# Reading a Mixed Surface: A Minibinder on a GAF Domain

GAF domains are a widespread family of folds, many of which sense small molecules. The target here is a GAF domain-containing protein, and the site lies near its N-terminus. The chemical problem is one of mixture. Oily side chains (L4, L12, L29, A32) sit close to positive ones (K7, R10), while polar and acidic residues (Q14, D15, E16) line a neighboring loop. A binder must bury grease without leaving the charges unanswered.

Target sequence: MNTLLVKQLRALIQDESNLIANLSNVSALLNAHFNQINWVGFYLWDDQDQELVLAPFQGKVACNRIPMGRGVCGSALQQQQTLIVPDVHAFAGHIACDSASRSEIVVPIIIDGHPFGVLDIDAPVTDRFTPEDQALLEACIDELKNVI

The binder is a 70-residue minibinder. Its helix 1 and helix 3 face the target, and helix 2 stands behind them.

Starting binder sequence: VLRALSEKDMFYLQILAIAVPRKRRRNGSSNEEDDAEFAEVLAEAIDAMQNTDDEEEIEEAVSELLDRLQ

The predicted pose of the binder on its target:
């Protein structure tokens, strides 16, 4: 999948080696691309503490740390597959970092079989994210992996 | 007939403005020829945006410019 968004992302990151810079610009790019979202950003896996830790994002303040298997982010990383949650209030074990969030998509970032982190996007309406969004975001993450 | 640049047009330009200088550095050059290429890419994008109100046409022009940055 080589959409305009994917080309924009590649152009922003392909010649930059600093992870924080790239995650910051990808967060800003995705925030500008998707309508009706209220948070987009990353959590990175901390091997020492065995949990996800807040990384660059766009949106309101968020939880600093998320254990493996907890919330949508921890569950997506544990299952190593993208989760689309139509209604976060109906998701067992949801961690409510922002009370305005109603739906969520989380794309795990797996490098050579090992957890690297997650891309997390929240929306203030239910049912915001689709399989087409999943495919697009997974293509974005595939490009991001090229510079990690 | 020229039209005013939209917020979406400005967004496209911001990405190009970041990406073109980085491509020049990776190629190991920062001379007058590279500055002219940078200016040419941005001028080409602005020209496309000002000479049509067809969003698909603008997106195609921007997409082709981004392909050059690969």
């Amino acid at each position: 999948m080589n959409t305009l968004l994917v080309k924009q992302l590649r152009a922003l990151i392909q010649d930059e080696s600093n992870l924080i810079a790239n995650l910051s610009n990808v967060s800003a790019l995705l925030n500008a691309h998707f309508n009706q979202i209220n948070w987009v950003g990353f959590y990175l896996w901390d091997d020492q503490d065995q949990e996800l830790v807040l990384a660059p994002f766009q949106g309101k303040v968020a939880c600093n740390r998320i254990p493996m298997g907890r919330g949508v982010c921890g569950s997506a990383l544990q299952q190593q597959q993208t989760l689309i949650v139509p209604d976060v209030h109906a998701f067992a074990g949801h961690i409510a970092c922002d009370s305005a969030s109603r739906s969520e998509i989380v794309v795990p970032i797996i490098i050579d079989g090992h957890p690297f982190g997650v891309l997390d996007i929240d929306a203030p309406v239910t049912d915001r994210f689709t399989p087409e969004d999943q495919a697009l975001l997974e293509a974005c993450i595939d490009e991001l992996k090229n510079v990690i | 007939v020229l039209r005013a640049l939209s917020e979406k047009d400005m967004f496209y330009l911001q990405i190009l403005a970041i990406a073109v200088p980085r491509k020049r550095r990776r190629n190991g050059s920062s001379n007058e020829e590279d500055d002219a290429e940078f200016a040419e890419v941005l001028a080409e994008a602005i020209d496309a945006m000002q000479n049509t109100d067809d969003e698909e046409e603008i997106e195609e022009a921007v997409s082709e410019l981004l392909d050059r940055l690969q």

In the starting model, binder F11, Y12, I15 and I18 on helix 1 met the oily patches, and R26 paired with target D15. On helix 3, L66 and D67 both met target K7. All structures here are computer models, and each design's standing was computed from them, not measured; whether any of these proteins binds is unknown. Each design below was compared with the template, the best design up to that point.

## 1. E59D/Q70N

Both changes lay toward the end of the binder. E59, on helix 3, packed against target L4; Q70, the last residue, hydrogen-bonded to R10 and packed on it. Each change shortened a side chain by one carbon and kept its chemical character.

The design was about level with the template as a predicted binder, and the template stayed as it was. D59 still packed on L4, while N70 only grazed R10 and Q14. The shorter amide probably reached less far, at little predicted cost.

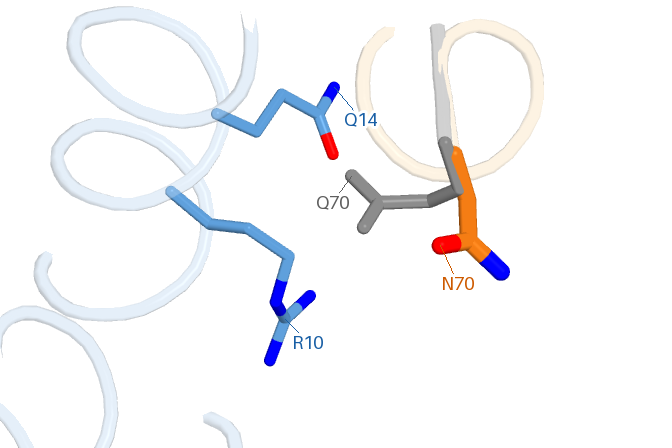
Q70N beside target residues R10 and Q14, with the old side chain in gray, the new one in orange and the target's residues in blue. Only one of the repeated predictions is pictured each time, with dashes for its possible hydrogen bonds; a bond that most other predictions lack is treated as absent in the text.

## 2. R26V/E59D/L69K

R26, on helix 1, packed on target D15 and formed a salt bridge with it. E59 packed on L4, and the backbone of L69 hydrogen-bonded to Q14. The changes put an oily side chain at 26, a shorter acid at 59 and a positive charge at 69.

This was a far poorer predicted binder, so the template was kept. The model gave no dependable placement for the new side chains. Valine cannot pair with an acid, which may have left D15 unanswered, but the three changes were not separated.

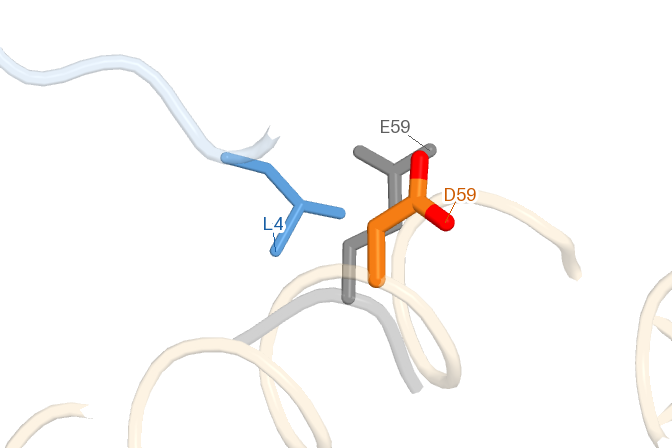
E59D beside target residue L4.

## 3. V20A/R22H/E64D

Only one of these residues touched the target: R22, on helix 1, whose side chain hydrogen-bonded to the backbone of L12. V20 on the same helix and E64 on helix 3 had no steady contact.

The design was inferior by the score, and the template did not change. Its binding pose was too uncertain to read contacts from. Histidine is shorter than arginine and often uncharged, so it may have been a weaker partner here; the other two changes could also have contributed.

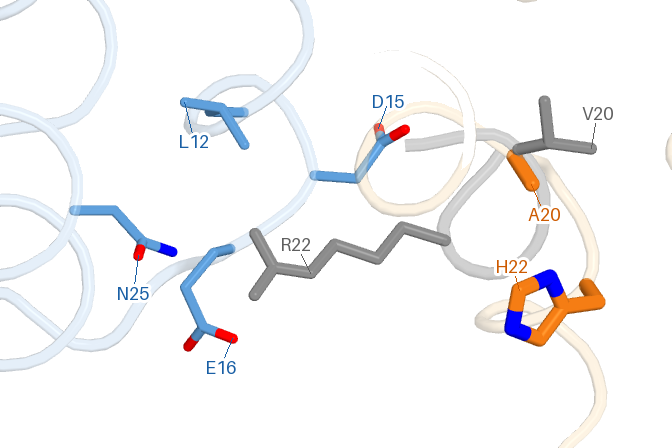
R22H and V20A laid onto the earlier design's pose, near target residues L12, D15, E16 and N25.

## 4. K8T/E59D

K8, near the start of helix 1, had no steady contact with the target. E59 packed on L4. The first change removed a positive charge; the second kept a negative one.

By the score this design was inferior to the template, which was retained. The predicted pose was not reliable enough to show what T8 or D59 did. Since K8 had touched nothing, the contacts do not explain the result.

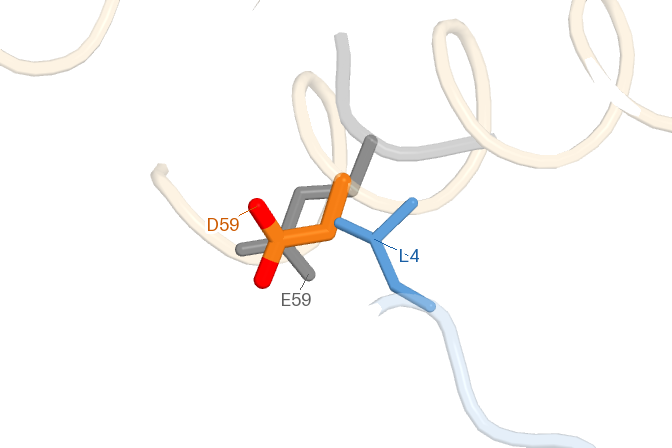
E59D beside target residue L4.

## 5. A48V/E59D

A48 sat on helix 2, away from the target, while E59 packed on L4. Here a slightly larger oily residue on the far helix accompanied the shorter acid.

The two designs were practically tied in predicted binding, and the template stood. V48 still touched nothing, and D59 still packed on L4. Nearby, V62 now packed on L4 too, while Q70 lost its packing on R10. That exchange may have roughly balanced out.

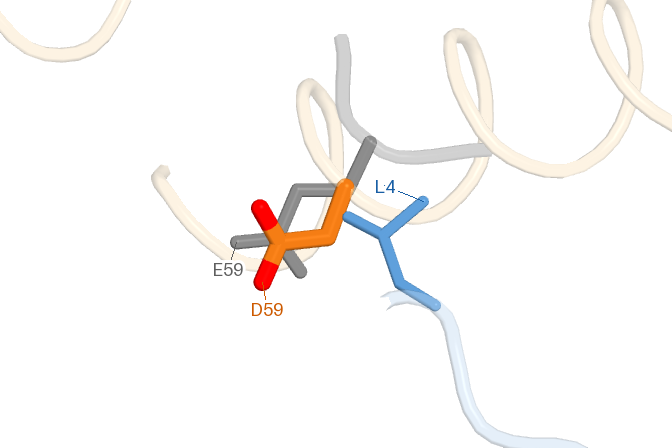
E59D beside target residue L4.

## 6. R26H/E59Y/Q70Y

All three original residues met the target: R26 through its salt bridge with D15, E59 by packing on L4, and Q70 by hydrogen bonding and packing at R10. The changes brought in a histidine and two bulky tyrosines.

The result was a far poorer predicted binder, and nothing was carried forward. No trustworthy interface emerged from the model. Losing arginine's firm positive charge beside D15 is one plausible cause, and the bulk of the tyrosines is another.

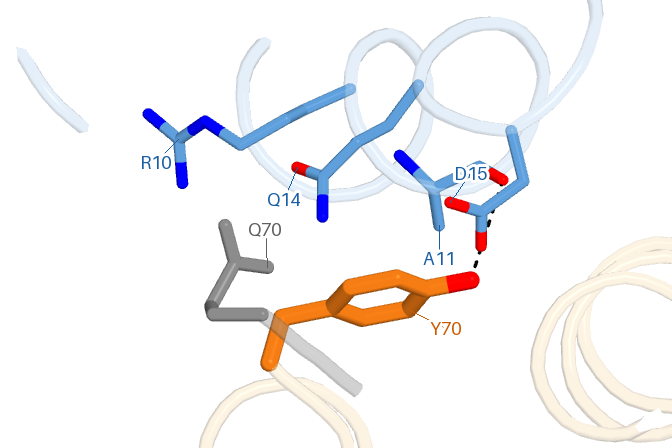
Q70Y near target residues R10, A11, Q14 and D15.

## 7. R26E/S63Y

R26 held D15 by charge and packing. S63, on helix 3, made a small polar contact, a hydrogen bond to target K7. The changes reversed the charge at 26 and put a large aromatic ring at 63.

The design fell far below the template by the score, and the template was unchanged. The new side chains could not be placed with confidence. Glutamate would be expected to repel D15, although the tyrosine may also have crowded its surroundings.

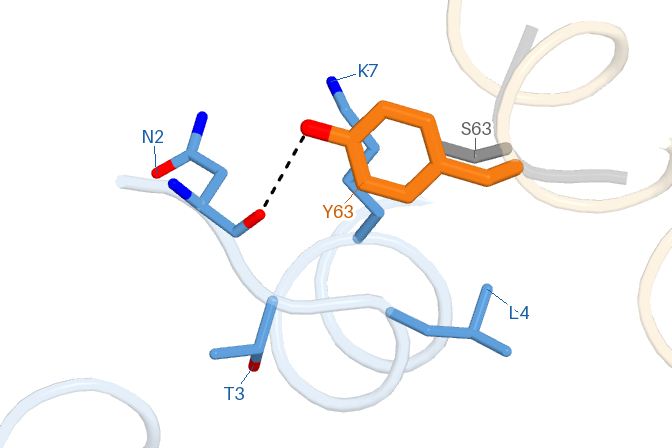
S63Y near target residues N2, T3, L4 and K7.

## 8. V62L/L66P

These residues lay one turn apart on helix 3. V62 made only a slight contact with L4, whereas L66 packed across K7 and Q8. One change lengthened an oily side chain; the other put proline within the helix.

It was a much poorer predicted binder, and the template remained. The model offered no firm pose. Proline tends to disrupt a helix when placed inside one, so L66P is the likelier culprit, though V62L was never tested alone.

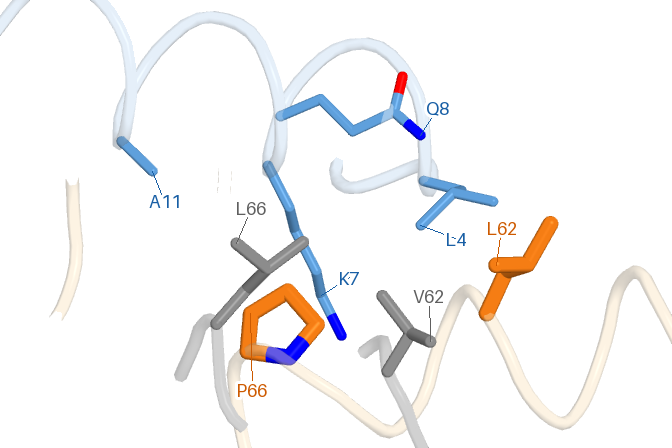
L66P and V62L near target residues L4, K7, Q8 and A11.

## 9. I15F/R22Q/D67P

I15 packed on Q8 and L12, the side chain of R22 hydrogen-bonded to the backbone of L12, and D67 packed on K7 while forming a salt bridge with it. The changes enlarged the first, removed the charge of the second and replaced the third with proline.

Predicted binding was far worse, leaving the template in place. No interface could be read with confidence. Proline at 67 would remove the negative partner of K7 and may also have strained helix 3, but the blame cannot be divided among the three.

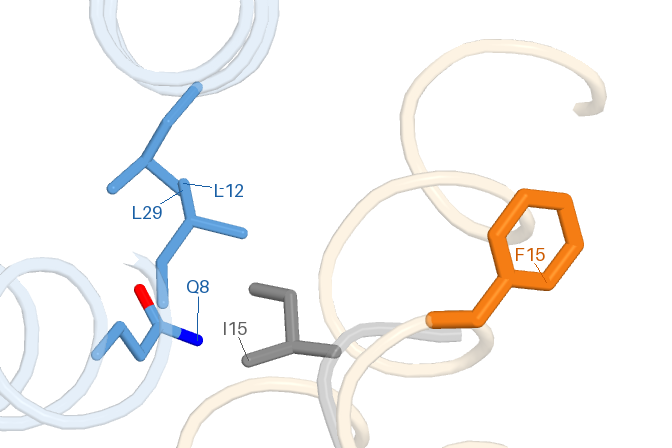
I15F near target residues Q8, L12 and L29.

## 10. R22S/L69S

R22 reached the backbone of L12 with its side chain, and L69 used its own backbone to hydrogen-bond to Q14. Both became serine, which is small and polar.

The design was a poorer predicted binder, so neither serine was kept. S22 turned to D15, hydrogen-bonding to it and packing on it, while S69 made no steady contact. A19 lost its packing on A11, and Q70 lost its packing on R10. Serine is probably too short to replace arginine's reach.

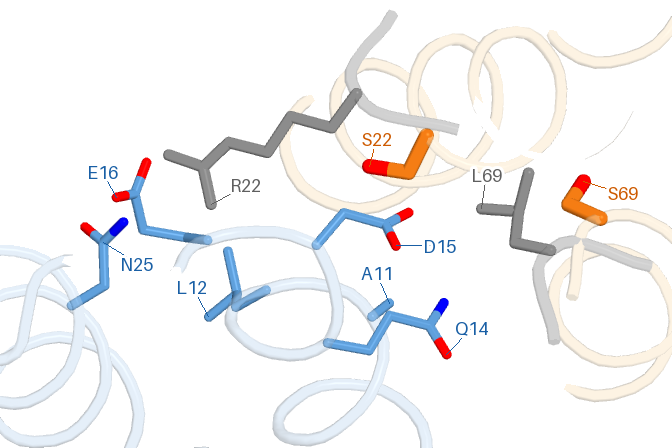
R22S and L69S near target residues A11, L12, Q14, D15, E16 and N25.

## 11. R26K/D67E/Q70N

Every change here kept the general character of the residue: positive at 26, negative at 67 and amide at 70. The originals met D15, K7 and R10 respectively.

The design was inferior by the score, and the template was kept. E67 preserved both the packing and the salt bridge with K7, and N70 hydrogen-bonded to Q14. K26, however, had no steady contact. Positive charge alone may therefore not suffice opposite D15.

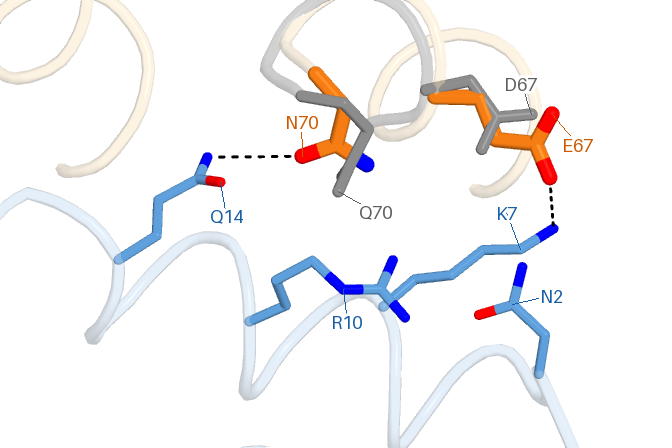
Q70N and D67E near target residues N2, K7, R10 and Q14.

## 12. P21K/R22K/Q70N

P21, on helix 1, had no steady contact. Its neighbor R22 hydrogen-bonded to the backbone of L12, and Q70 hydrogen-bonded to R10 and packed on it. Two lysines and the shorter amide took their places.

This was a far better predicted binder, and all three changes entered the template. The side chain of K22 hydrogen-bonded to the backbone of A11, L12 and Q14 and packed on Q14. N70 hydrogen-bonded to Q14 and to the backbone of K7, and packed on R10 and A11. K21 touched nothing steadily, and A19 lost its packing on A11. Lysine's long, flexible, charged side chain may suit the polar backbone here, but the gain belongs to the set.

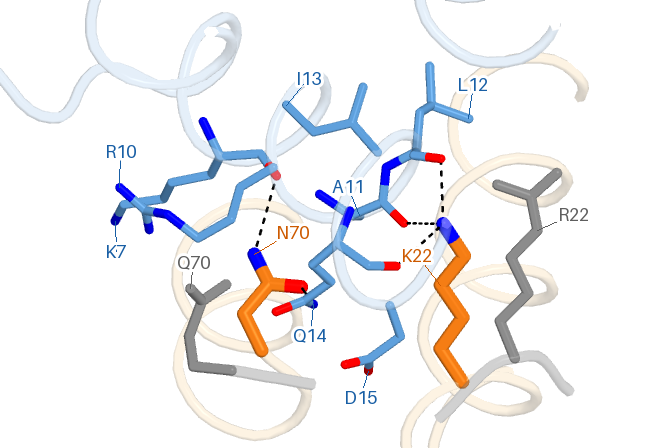
R22K and Q70N near target residues K7, R10, A11, L12, I13, Q14 and D15.

## 13. R25I/R26Q/L66Q

R25 had no steady contact, R26 held D15 and L66 packed on K7 and Q8. The changes removed two positive charges from helix 1 and made an oily position on helix 3 polar.

The design was far inferior by the score, and the template kept its lysines and N70. The pose was too doubtful to interpret. Glutamine cannot supply arginine's charge or leucine's oily surface, so either contact change could have hurt.

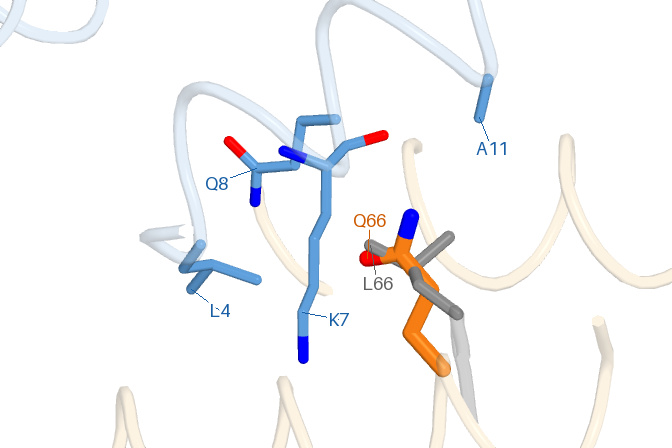
L66Q near target residues L4, K7, Q8 and A11.

## 14. V1Q/E59D

V1, in the loop at the binder's start, had no steady contact. E59 packed on L4. The changes made the first residue polar and shortened the acid.

The design was a better predicted binder, and Q1 and D59 joined the template. Q1 still touched nothing, and D59 packed on L4 as E59 had. The contacts do not explain the gain, nor can it be assigned to either change.

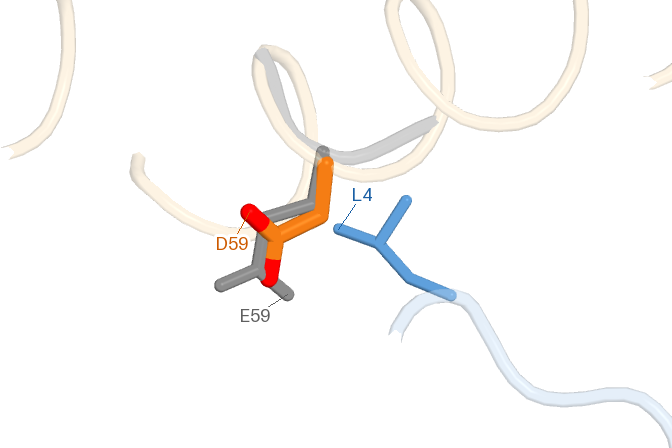
E59D beside target residue L4.

## 15. F11L/N51A

F11, on helix 1, packed its aromatic ring on L29 and A32. N51, on helix 2, had no steady contact. Both changes gave smaller side chains.

This was a poorer predicted binder, and the template was unaltered. L11 only skimmed L29 and A32. Y12 gained packing on Q8, but I18 lost L12, V62 lost L4 and N70 lost its hydrogen bond to the backbone of K7. Leucine probably covered less of the oily patch than phenylalanine.

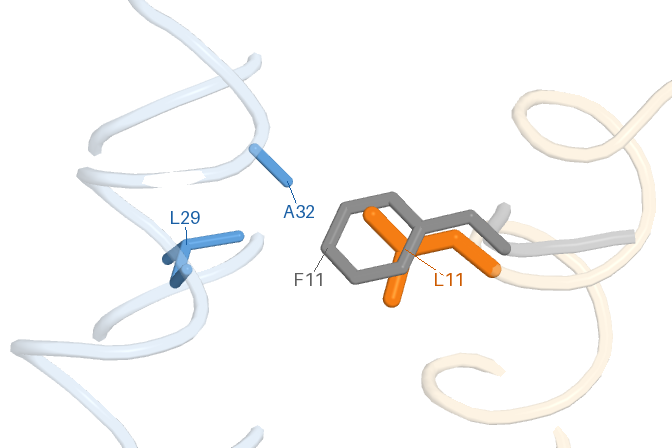
F11L near target residues L29 and A32.

## 16. I18L/L66F/D67E

I18 packed on L12, L66 on K7 and Q8, and D67 on K7 with a salt bridge. The changes reshaped one oily residue, enlarged another and lengthened the acid.

Predicted binding was far worse, and the template held. L18 kept L12, and E67 kept the salt bridge but not the packing. F66 packed on L4, Q8 and A11, while V62 lost L4. The larger ring may have disturbed its surroundings; touching more oily residues did not rescue the design.

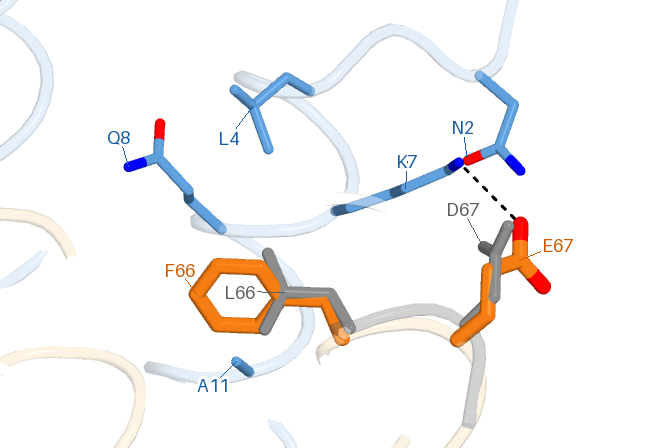
L66F and D67E near target residues N2, L4, K7, Q8 and A11.

## 17. Y12W/R26K/L66F

Y12 packed on L4, R26 held D15, and L66 packed on K7 and Q8. The changes enlarged two oily contacts and exchanged one positive side chain for another.

The design was a far poorer predicted binder, and no change was adopted. Its contacts could not be assigned with confidence. Added aromatic bulk may have fitted poorly, but the lysine at 26 could equally have contributed.

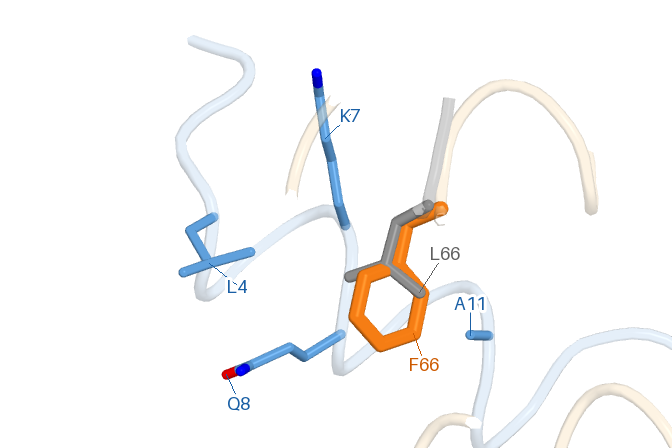
L66F near target residues L4, K7, Q8 and A11.

## The best design

The best design was the template from design 14, carrying V1Q, P21K, R22K, E59D and Q70N. It was a far better predicted binder than the starting design.

Final binder sequence: QLRALSEKDMFYLQILAIAVKKKRRRNGSSNEEDDAEFAEVLAEAIDAMQNTDDEEEIDEAVSELLDRLN

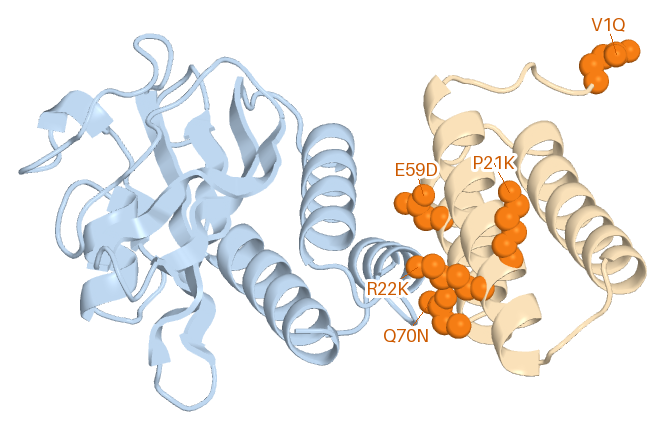
The whole final complex, with the target in pale blue, the binder in pale orange and the side chains that differ from the start as orange spheres.

## What this target wants from a binder

The predictions favor an oily face on helix 1. F11 covers L29 and A32, with Y12, I15 and I18 meeting L4, Q8 and L12. Leucine at 11 lost much of its contact, though it was tried alongside another change.

At 22, they favor a long, positive side chain that can reach the target's backbone near Q14. Lysine appeared in the large gain; histidine, glutamine and serine appeared only in poorer designs. At 26, arginine facing D15 is the safest choice: every replacement, even lysine, came in a poorer design, always with other changes.

On helix 3, the predictions favor leucine at 66, against K7 and Q8. Proline, glutamine and phenylalanine there all accompanied large losses. An acid at 67 answers K7; glutamate can keep that salt bridge, but aspartate has the better record. Position 59 seems to accept either acid against L4. Asparagine at 70 seems to depend on context, appearing in a neutral design, a poorer one and the large gain.

What to avoid, by these predictions, is losing or reversing the charge facing D15, putting proline within helix 3, and assuming that a bigger oily side chain will improve the predicted fit. Because most changes were tested together, these are leanings, not proofs.